The target is a helix-turn-helix domain-containing protein from Clostridium, and the sequence used here may be just one domain of it. The site in question is a largely helical stretch near its C-terminal end, together with the adjoining loop residues.

Target sequence: MGDYMEVLSIGEKIKRARIYKGYTLKDVCDNKISVSKLSCIENDKVVPESWILEYISSKLNLDIEYLNEDVETQINKNIKQIIKNSDSEDYAKKLKYNLIIADKYGHYELAVSIMHLIFRYFINKNNLKEAQEWFC

The binder is a 120-residue nanobody, numbered sequentially along its chain rather than by an antibody scheme.

Starting sequence: QVKLQQSGGGLVQPGGSLRLSCAASESIGSISFMGWYRQAPGNQRELVATIYSDGGTSYADSVKGRFTISRDNAKNTVYLQMNNLEPGDTAVYYCNLLRLSRSGSLRLYWGQGTQVTVSS

Predicted structure:
């Protein structure tokens, strides 16, 4: 897990935790689920049933609430924190990271909101030249 | 790439009305917004109104109830209807477009500017 801000899908969270513990797919499956099923879950091809998610949570010693936190919720939490530090030199960069993820997962209204925040930041600095260069 | 062509504007007496138009040279996509900013001499450019791709709108407090932003998607054109104009509305008005390209680049476009003058 990164230093806060990193947004991960359910599958990405599972895969990272498994690899961090040094487990193979087979180690986690343990005759409870197929290796093919777990692979599909890790690659976001299949949404796990709740009992499977609970099993994986237990096997990897992960918080079930952490696993269930979706991309949109993670982005909204990030935006709330970014806004609190609007003077940070990384402000626009952090917003752009979340914008790209929102677009990737089809959260278009959220993506537009983040774009507006980035644009307002550069306009409020009264620096149209910097805004033009940054957006290009 | 995308060009924004503005029209409308001019000189009007206080209490009068004007309609500004801003036509985009191509369809703007689903992750975008368009809006109007204005700049009086010696001031920074300020937001007037925004219209989002889903049709939602927002307005600066100074223009609420007097200005209306709208869009004709078939013409890729955004409008600003300005009613009950006051001398404080005198400024150069710019339309803009901000969008996310397919390559993940943020793209910012501005129109050429249109003078609005409100004087008796």
């Amino acid at each position: 897990m990164g230093d806060y801000m990193e947004v991960l899908s359910i599958g990405e969270k599972i895969k990272r935790a498994r690899i961090y513990k040094g487990y193979t797919l087979k180690d986690v499956c343990d005759n409870k689920i197929s290796v093919s099923k777990l692979s599909c879950i890790e690659n976001d091809k299949v949404v796990p049933e709740s009992w499977i998610l609970e099993y994986i949570s237990s096997k990897l010693n992960l918080d079930i609430e952490y696993l269930n936190e979706d991309v949109e919720t993670q982005i909204n939490k990030n935006i709330k924190q970014i806004i609190k530090n609007s003077d940070s030199e990384d402000y626009a960069k952090k917003l752009k990271y979340n914008l790209i993820i929102a677009d990737k997962y089809g959260h278009y209204e959220l993506a537009v909101s983040i774009m507006h925040l980035i644009f307002r930041y550069f306009i409020n600095k009264n620096n149209l030249k910097e805004a033009q260069e940054w957006f290009c | 790439q995308v060009k924004l062509q503005q029209s409308g504007g001019g000189l009007v007496q206080p209490g009068g009305s004007l309609r500004l138009s801003c036509a985009a040279s191509e369809s703007i996509g689903s992750i975008s917004f368009m809006g109007w900013y204005r700049q009086a001499p010696g001031n920074q450019r300020e937001l007037v109104a925004t219209i989002y791709s889903d049709g939602g709108t927002s307005y600066a407090d100074s223009v609420k109830g007097r200005f209306t932003i709208s869009r004709d998607n078939a013409k890729n054109t955004v409008y600003l209807q300005m009613n009950n104009l006051e001398p404080g509305d005198t400024a150069v008005y710019y339309c803009n477009l901000l969008r996310l390209s397919r390559s993940g680049s943020l793209r910012l476009y501005w129109g050429q500017g249109t003078q609005v003058t409100v004087s008796s």

All structures and binding effects here are predicted by computer, not measured. Each mutant is built on the current lead, the best design so far, and compared with it. Substitutions always refer to the binder. The first lead is the starting nanobody, which has no reliably modelled position on the target, so its contacts are unknown.

We begin with Tyr52Ser, which trades a large CDR2 aromatic for a small polar side chain. This is probably a neutral change for binding. The placement stays uncertain, and the lead is unchanged.

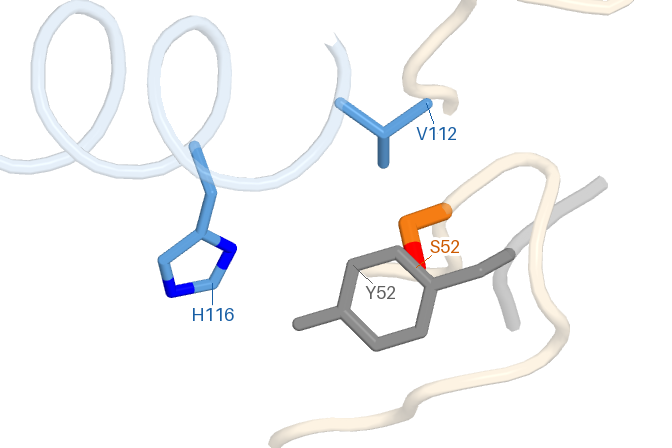
Tyr52Ser is shown with target Val112 and His116, with the old side chain gray, the new one orange and target residues blue. Dashes in these pictures mark polar contacts in a single prediction; a bond that most other predictions lack is treated as absent in the text.

Leu98His puts a polar ring in place of an aliphatic side chain in CDR3. In this variant, predicted recognition of the target is poorer than in the current lead. Losing hydrophobic character may be the cost, though no dependable contacts show it.

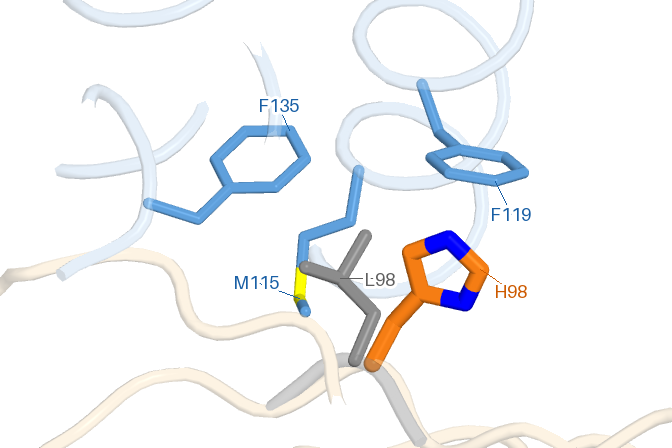
Leu98His is shown with target Met115, Phe119 and Phe135.

Phe33Ile replaces a CDR1 aromatic with a β-branched hydrophobic residue. Predicted binding moves in neither direction. The nanobody still has no clear docking position, and Phe33 stays.

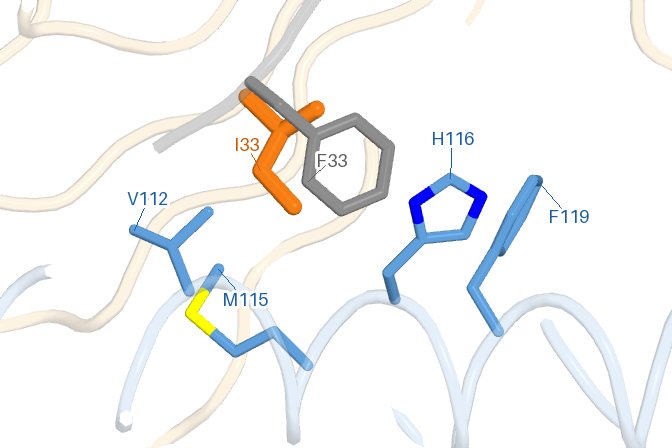
Phe33Ile is shown with target Val112, Met115, His116 and Phe119.

Phe33Leu+Leu98Gly shrinks one side chain and removes another. Should the binder carry both, its affinity is expected to fall. Glycine gives up packing surface and loosens a backbone, but this pair cannot tell us which substitution is responsible.

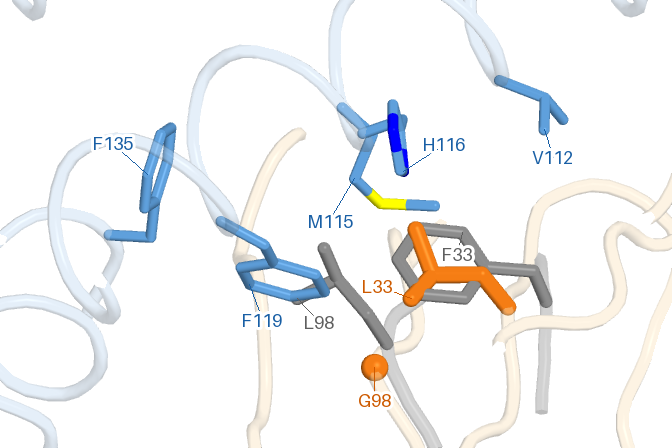
Phe33Leu+Leu98Gly is shown with target Val112, Met115, His116, Phe119 and Phe135.

Ser53Thr+Leu108Phe adds a methyl group in CDR2 and an aromatic ring in CDR3. The mutant is probably a worse binder, by prediction. With no trustworthy model of the complex, the cause remains open.

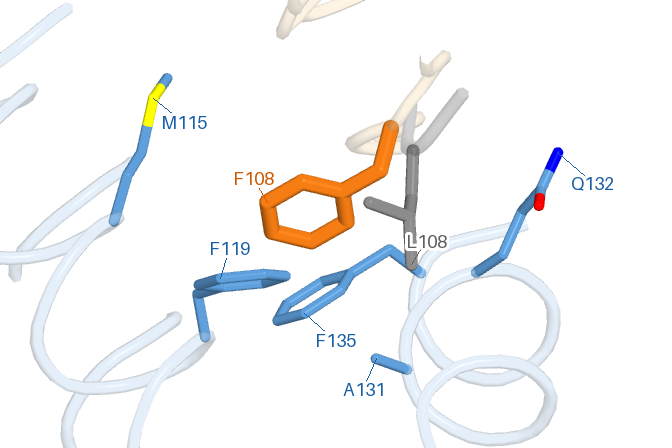
Leu108Phe is shown with target Met115, Phe119, Ala131, Gln132 and Phe135.

Leu98Phe+Leu106Tyr turns two CDR3 leucines into aromatics. Here, computed recognition is poorer than in the current lead. The extra bulk brings no settled binding mode, and neither ring can be blamed alone.

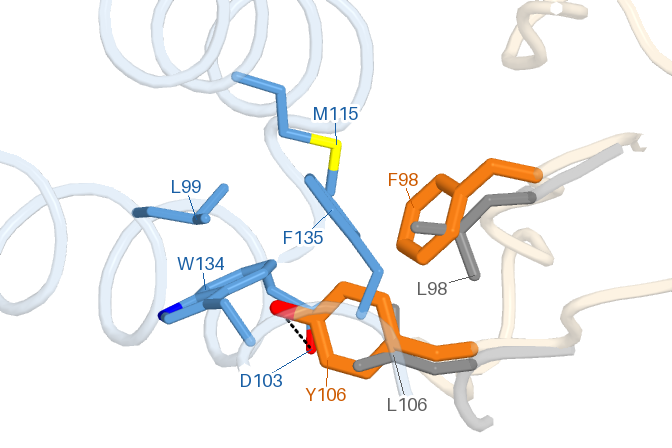
Leu98Phe+Leu106Tyr is shown with target Leu99, Asp103, Met115, Trp134 and Phe135, with the old binder laid onto the new pose.

Leu100Asp+Leu108Tyr gives CDR3 a negative charge and a phenol ring. The predicted direction of binding is downward. Again there are no reliable contacts to explain it, and the starting sequence remains the lead.

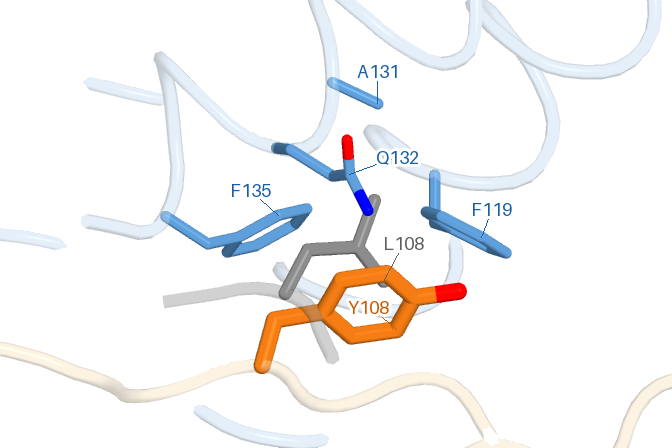
Leu108Tyr is shown with target Phe119, Ala131, Gln132 and Phe135.

Ser30Arg+Asp54Arg puts arginines into CDR1 and CDR2, removing an acid in the process. With this pair, affinity is predicted to rise, and the mutant becomes the current lead. A credible pose now appears. Binder Arg54 forms a salt bridge with target Asp103 and lies against target Tyr108, while binder Arg30 only grazes Asp103. Complementing that acid plausibly anchors the nanobody, although neither arginine is tested alone.

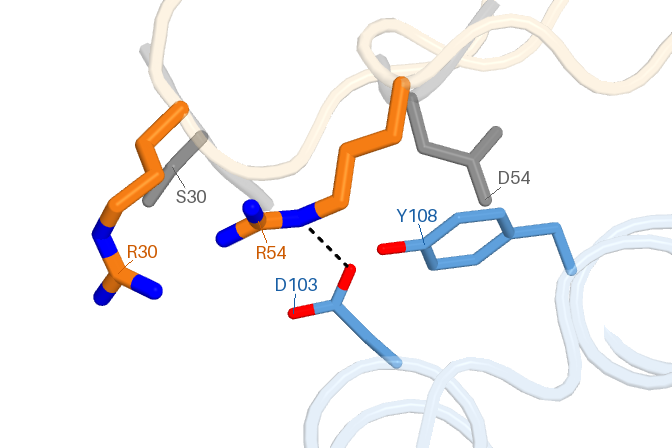
Ser30Arg+Asp54Arg is shown with target Asp103 and Tyr108, with the old binder laid onto the new pose.

Ser105Asp alters a CDR3 serine that only brushes target Phe135 and Cys136. The prediction suggests a neutral change. The aspartate makes no lasting contact, while binder Tyr52 picks up target Ala111. Position 105 seems peripheral, and the serine is kept.

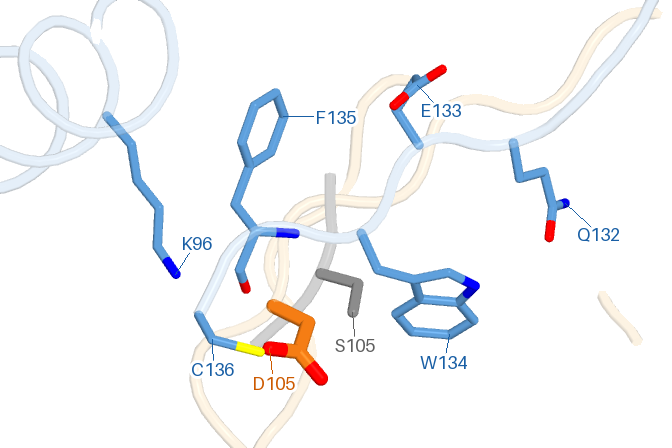
Ser105Asp is shown with target Lys96, Gln132, Glu133, Trp134, Phe135 and Cys136.

Leu106Glu+Arg107Phe changes neighbors in CDR3. Binder Leu106 rests against target Lys96, Leu99 and Ile118, and binder Arg107 forms a salt bridge with target Glu133. In this variant, predicted recognition is poorer than in the current lead, and the pose becomes uncertain. Putting a charge on a largely hydrophobic patch could be responsible, as could losing the salt bridge.

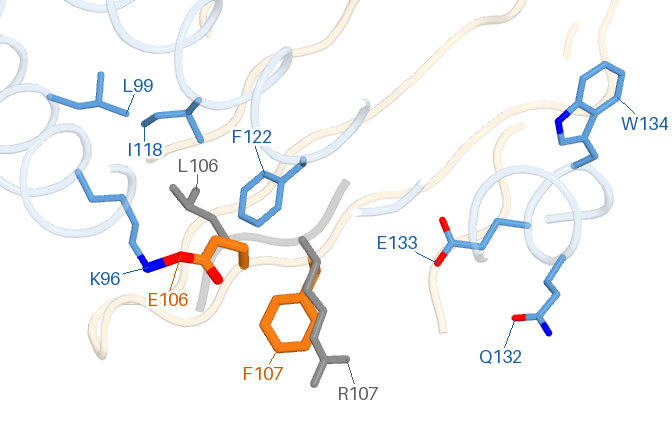
Leu106Glu+Arg107Phe is shown with target Lys96, Leu99, Ile118, Phe122, Gln132, Glu133 and Trp134.

Leu98Arg replaces a CDR3 leucine nestled against target Met115, Ile118 and Phe119. Predicted binding heads steeply downward, and the defined pose is lost. Burying a charge among nonpolar side chains strips it of water with nothing in return, which is the likely reason. The earlier histidine and glycine mutants also fit a need for hydrophobic bulk here.

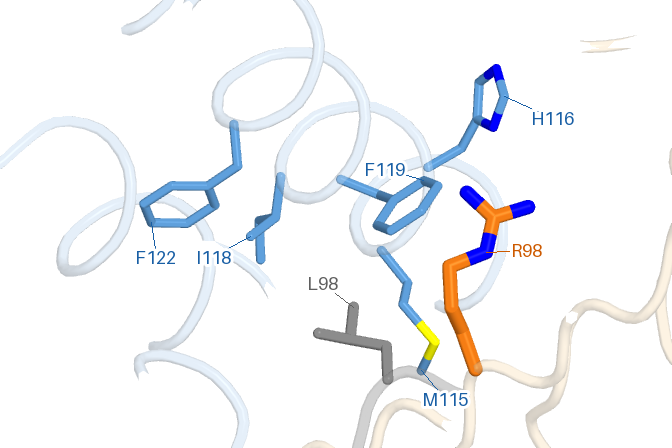
Leu98Arg is shown with target Met115, His116, Ile118, Phe119 and Phe122.

Phe33Leu is now tried alone, at a position where the ring touches target Val112, Met115 and Phe119. Should the binder carry it, affinity is expected to rise, so this becomes the current lead. The leucine keeps Val112 and Met115, and the nanobody shifts. Binder Ile31, Tyr52 and Leu106 gain target Leu99, Ala111 and Phe122 respectively, while binder Tyr37 and Trp110 leave target Ile123. A smaller side chain may let the loops settle better. Size is not the whole story, since isoleucine made no difference earlier, though it differs in shape and was tried without the new arginines.

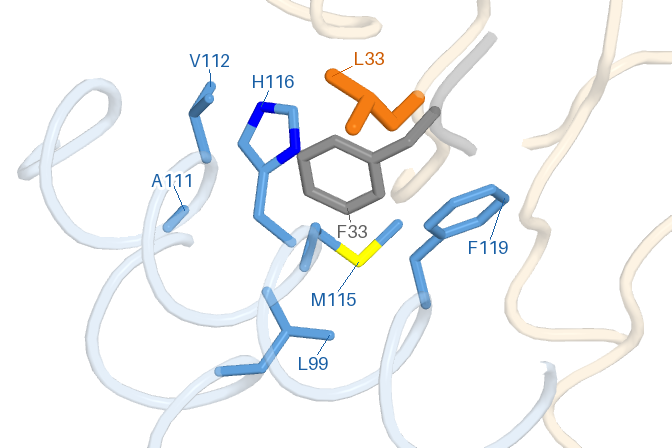
Phe33Leu is shown with target Leu99, Ala111, Val112, Met115, His116 and Phe119.

Leu98Phe, also alone this time, enlarges a residue that now contacts target Met115, Ile118, Phe119 and Phe122. In the model, this is probably a neutral change. The ring keeps all but Phe122. Binder Ile31 and Tyr52 gain target Met115, and binder Leu108 loses target Ile123. The patch apparently accepts either hydrophobic residue in this background, and the leucine stays.

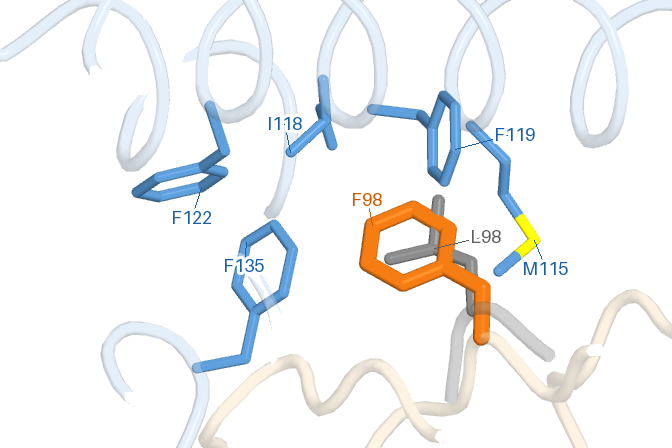
Leu98Phe is shown with target Met115, Ile118, Phe119, Phe122 and Phe135.

Tyr52Gln+Arg54Ile+Leu108Ser+Tyr109Gln spans CDR2 and CDR3. Binder Tyr52 hydrogen-bonds to target Asp103 and packs against target Tyr108, Ala111 and Val112, while binder Arg54 pairs with Asp103 and leans on Tyr108. Binder Leu108 touches target Phe119 and Ile123, and binder Tyr109 has no stable partner. The mutant's predicted recognition is poorer than the current lead's.

In the shifted pose, binder Gln52 keeps only target Val112, Ile54 meets target Glu109, and Gln109 meets target Ala131. Binder Ser108 touches target Phe119 and Trp134 and makes a backbone hydrogen bond with target Gln132. Binder Leu33 and Leu98 lose target Met115 and Ile118 respectively. Leaving Asp103 without its polar partners while thinning the hydrophobic packing may outweigh the new contacts, but no single substitution can be blamed.

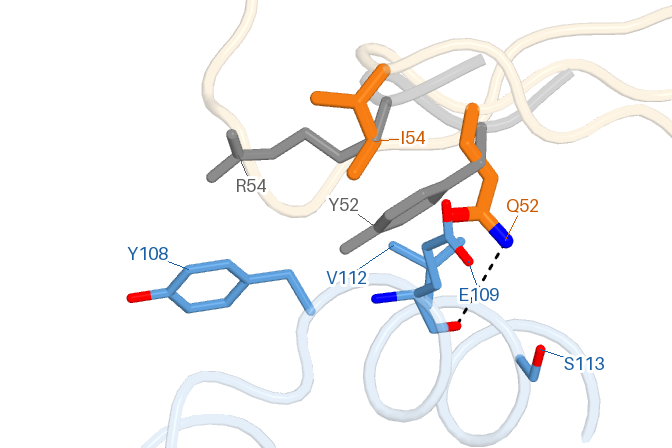
Tyr52Gln and Arg54Ile are shown with target Tyr108, Glu109, Val112 and Ser113, with the old binder laid onto the new pose.

Ile31Leu+Tyr52Ser+Thr57Ala+Arg107Gly reaches into all three CDRs. Binder Ile31 lies against target Leu99, Ile100 and Asp103, and binder Tyr52 has the contacts just described. Binder Thr57 makes no steady contact, and Arg107 by now only skims target Phe122. The predicted direction of binding is upward, and all four substitutions are carried forward.

The pose moves again. Binder Leu31 packs against target Asp103, Tyr108, Ala111 and Met115, and binder Ser52 hydrogen-bonds to target Tyr108 while touching Val112. Ala57 and Gly107 have no lasting partners. Binder Arg30 takes over the Asp103 salt bridge from Arg54, Leu33 reaches target Phe119, and Arg45 bonds to the backbone of target Ile123. Binder Tyr37 loses Phe119, and Leu98 loses Phe122. Perhaps the small serine frees room for Leu31, but the credit belongs to the group.

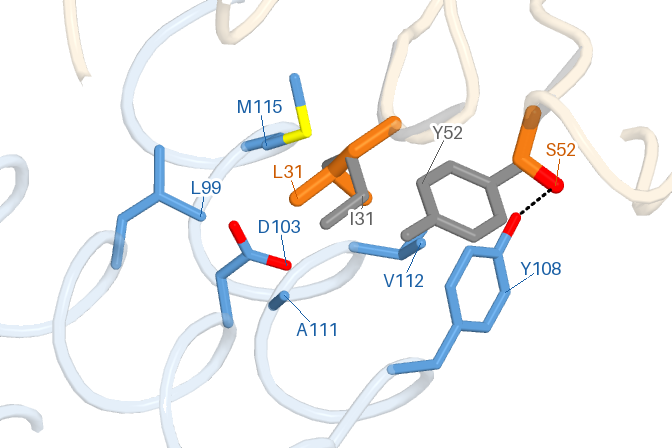
Ile31Leu and Tyr52Ser are shown with target Leu99, Asp103, Tyr108, Ala111, Val112 and Met115, with the old binder laid onto the new pose.

This mutant is the best design overall, carrying Ser30Arg+Ile31Leu+Phe33Leu+Tyr52Ser+Asp54Arg+Thr57Ala+Arg107Gly. It is predicted to bind far better than the start, although its modelled interface is only moderately certain.

Final sequence: QVKLQQSGGGLVQPGGSLRLSCAASESIGRLSLMGWYRQAPGNQRELVATISSRGGASYADSVKGRFTISRDNAKNTVYLQMNNLEPGDTAVYYCNLLRLSRSGSLGLYWGQGTQVTVSS

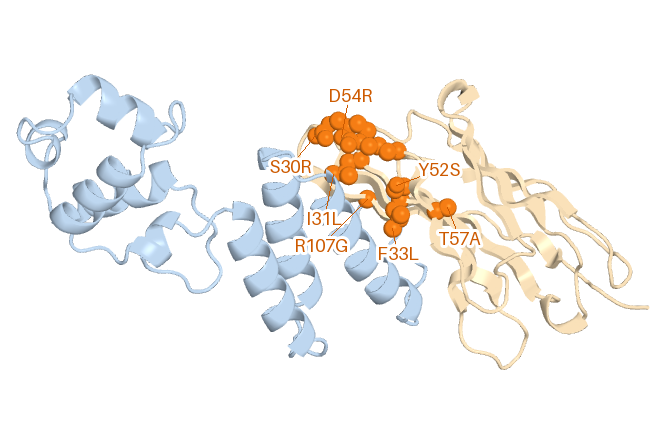
The whole final complex is shown with the target pale blue, the binder pale orange and the side chains that differ from the start as orange spheres.

For this target, the predictions favor a hydrophobic center with polar anchors at its edges. Leucines at binder positions 31, 33 and 98 cover the patch around target Ala111, Met115, Ile118 and Phe119. Binder Leu106 and Leu108 extend that cover to target Leu99, Phe135 and Phe122, and framework Tyr37 and Leu47 rest on target Ile123.

At one edge, the models favor an arginine for target Asp103, supplied by binder position 30 or 54 depending on the pose. Binder Ser52, Ser53 and the Arg54 backbone offer hydrogen bonds to target Tyr108, and binder Thr50 bonds to target His116. At the other edge, framework Arg45 holds the backbone of target Ile123 and Lys125.

The predictions argue most clearly against a charged or polar residue at binder position 98, where extra aromatic bulk also gains nothing. With less certainty, because those substitutions came in groups, they discourage acids at binder positions 100 and 106 and leaving target Asp103 without a positive partner.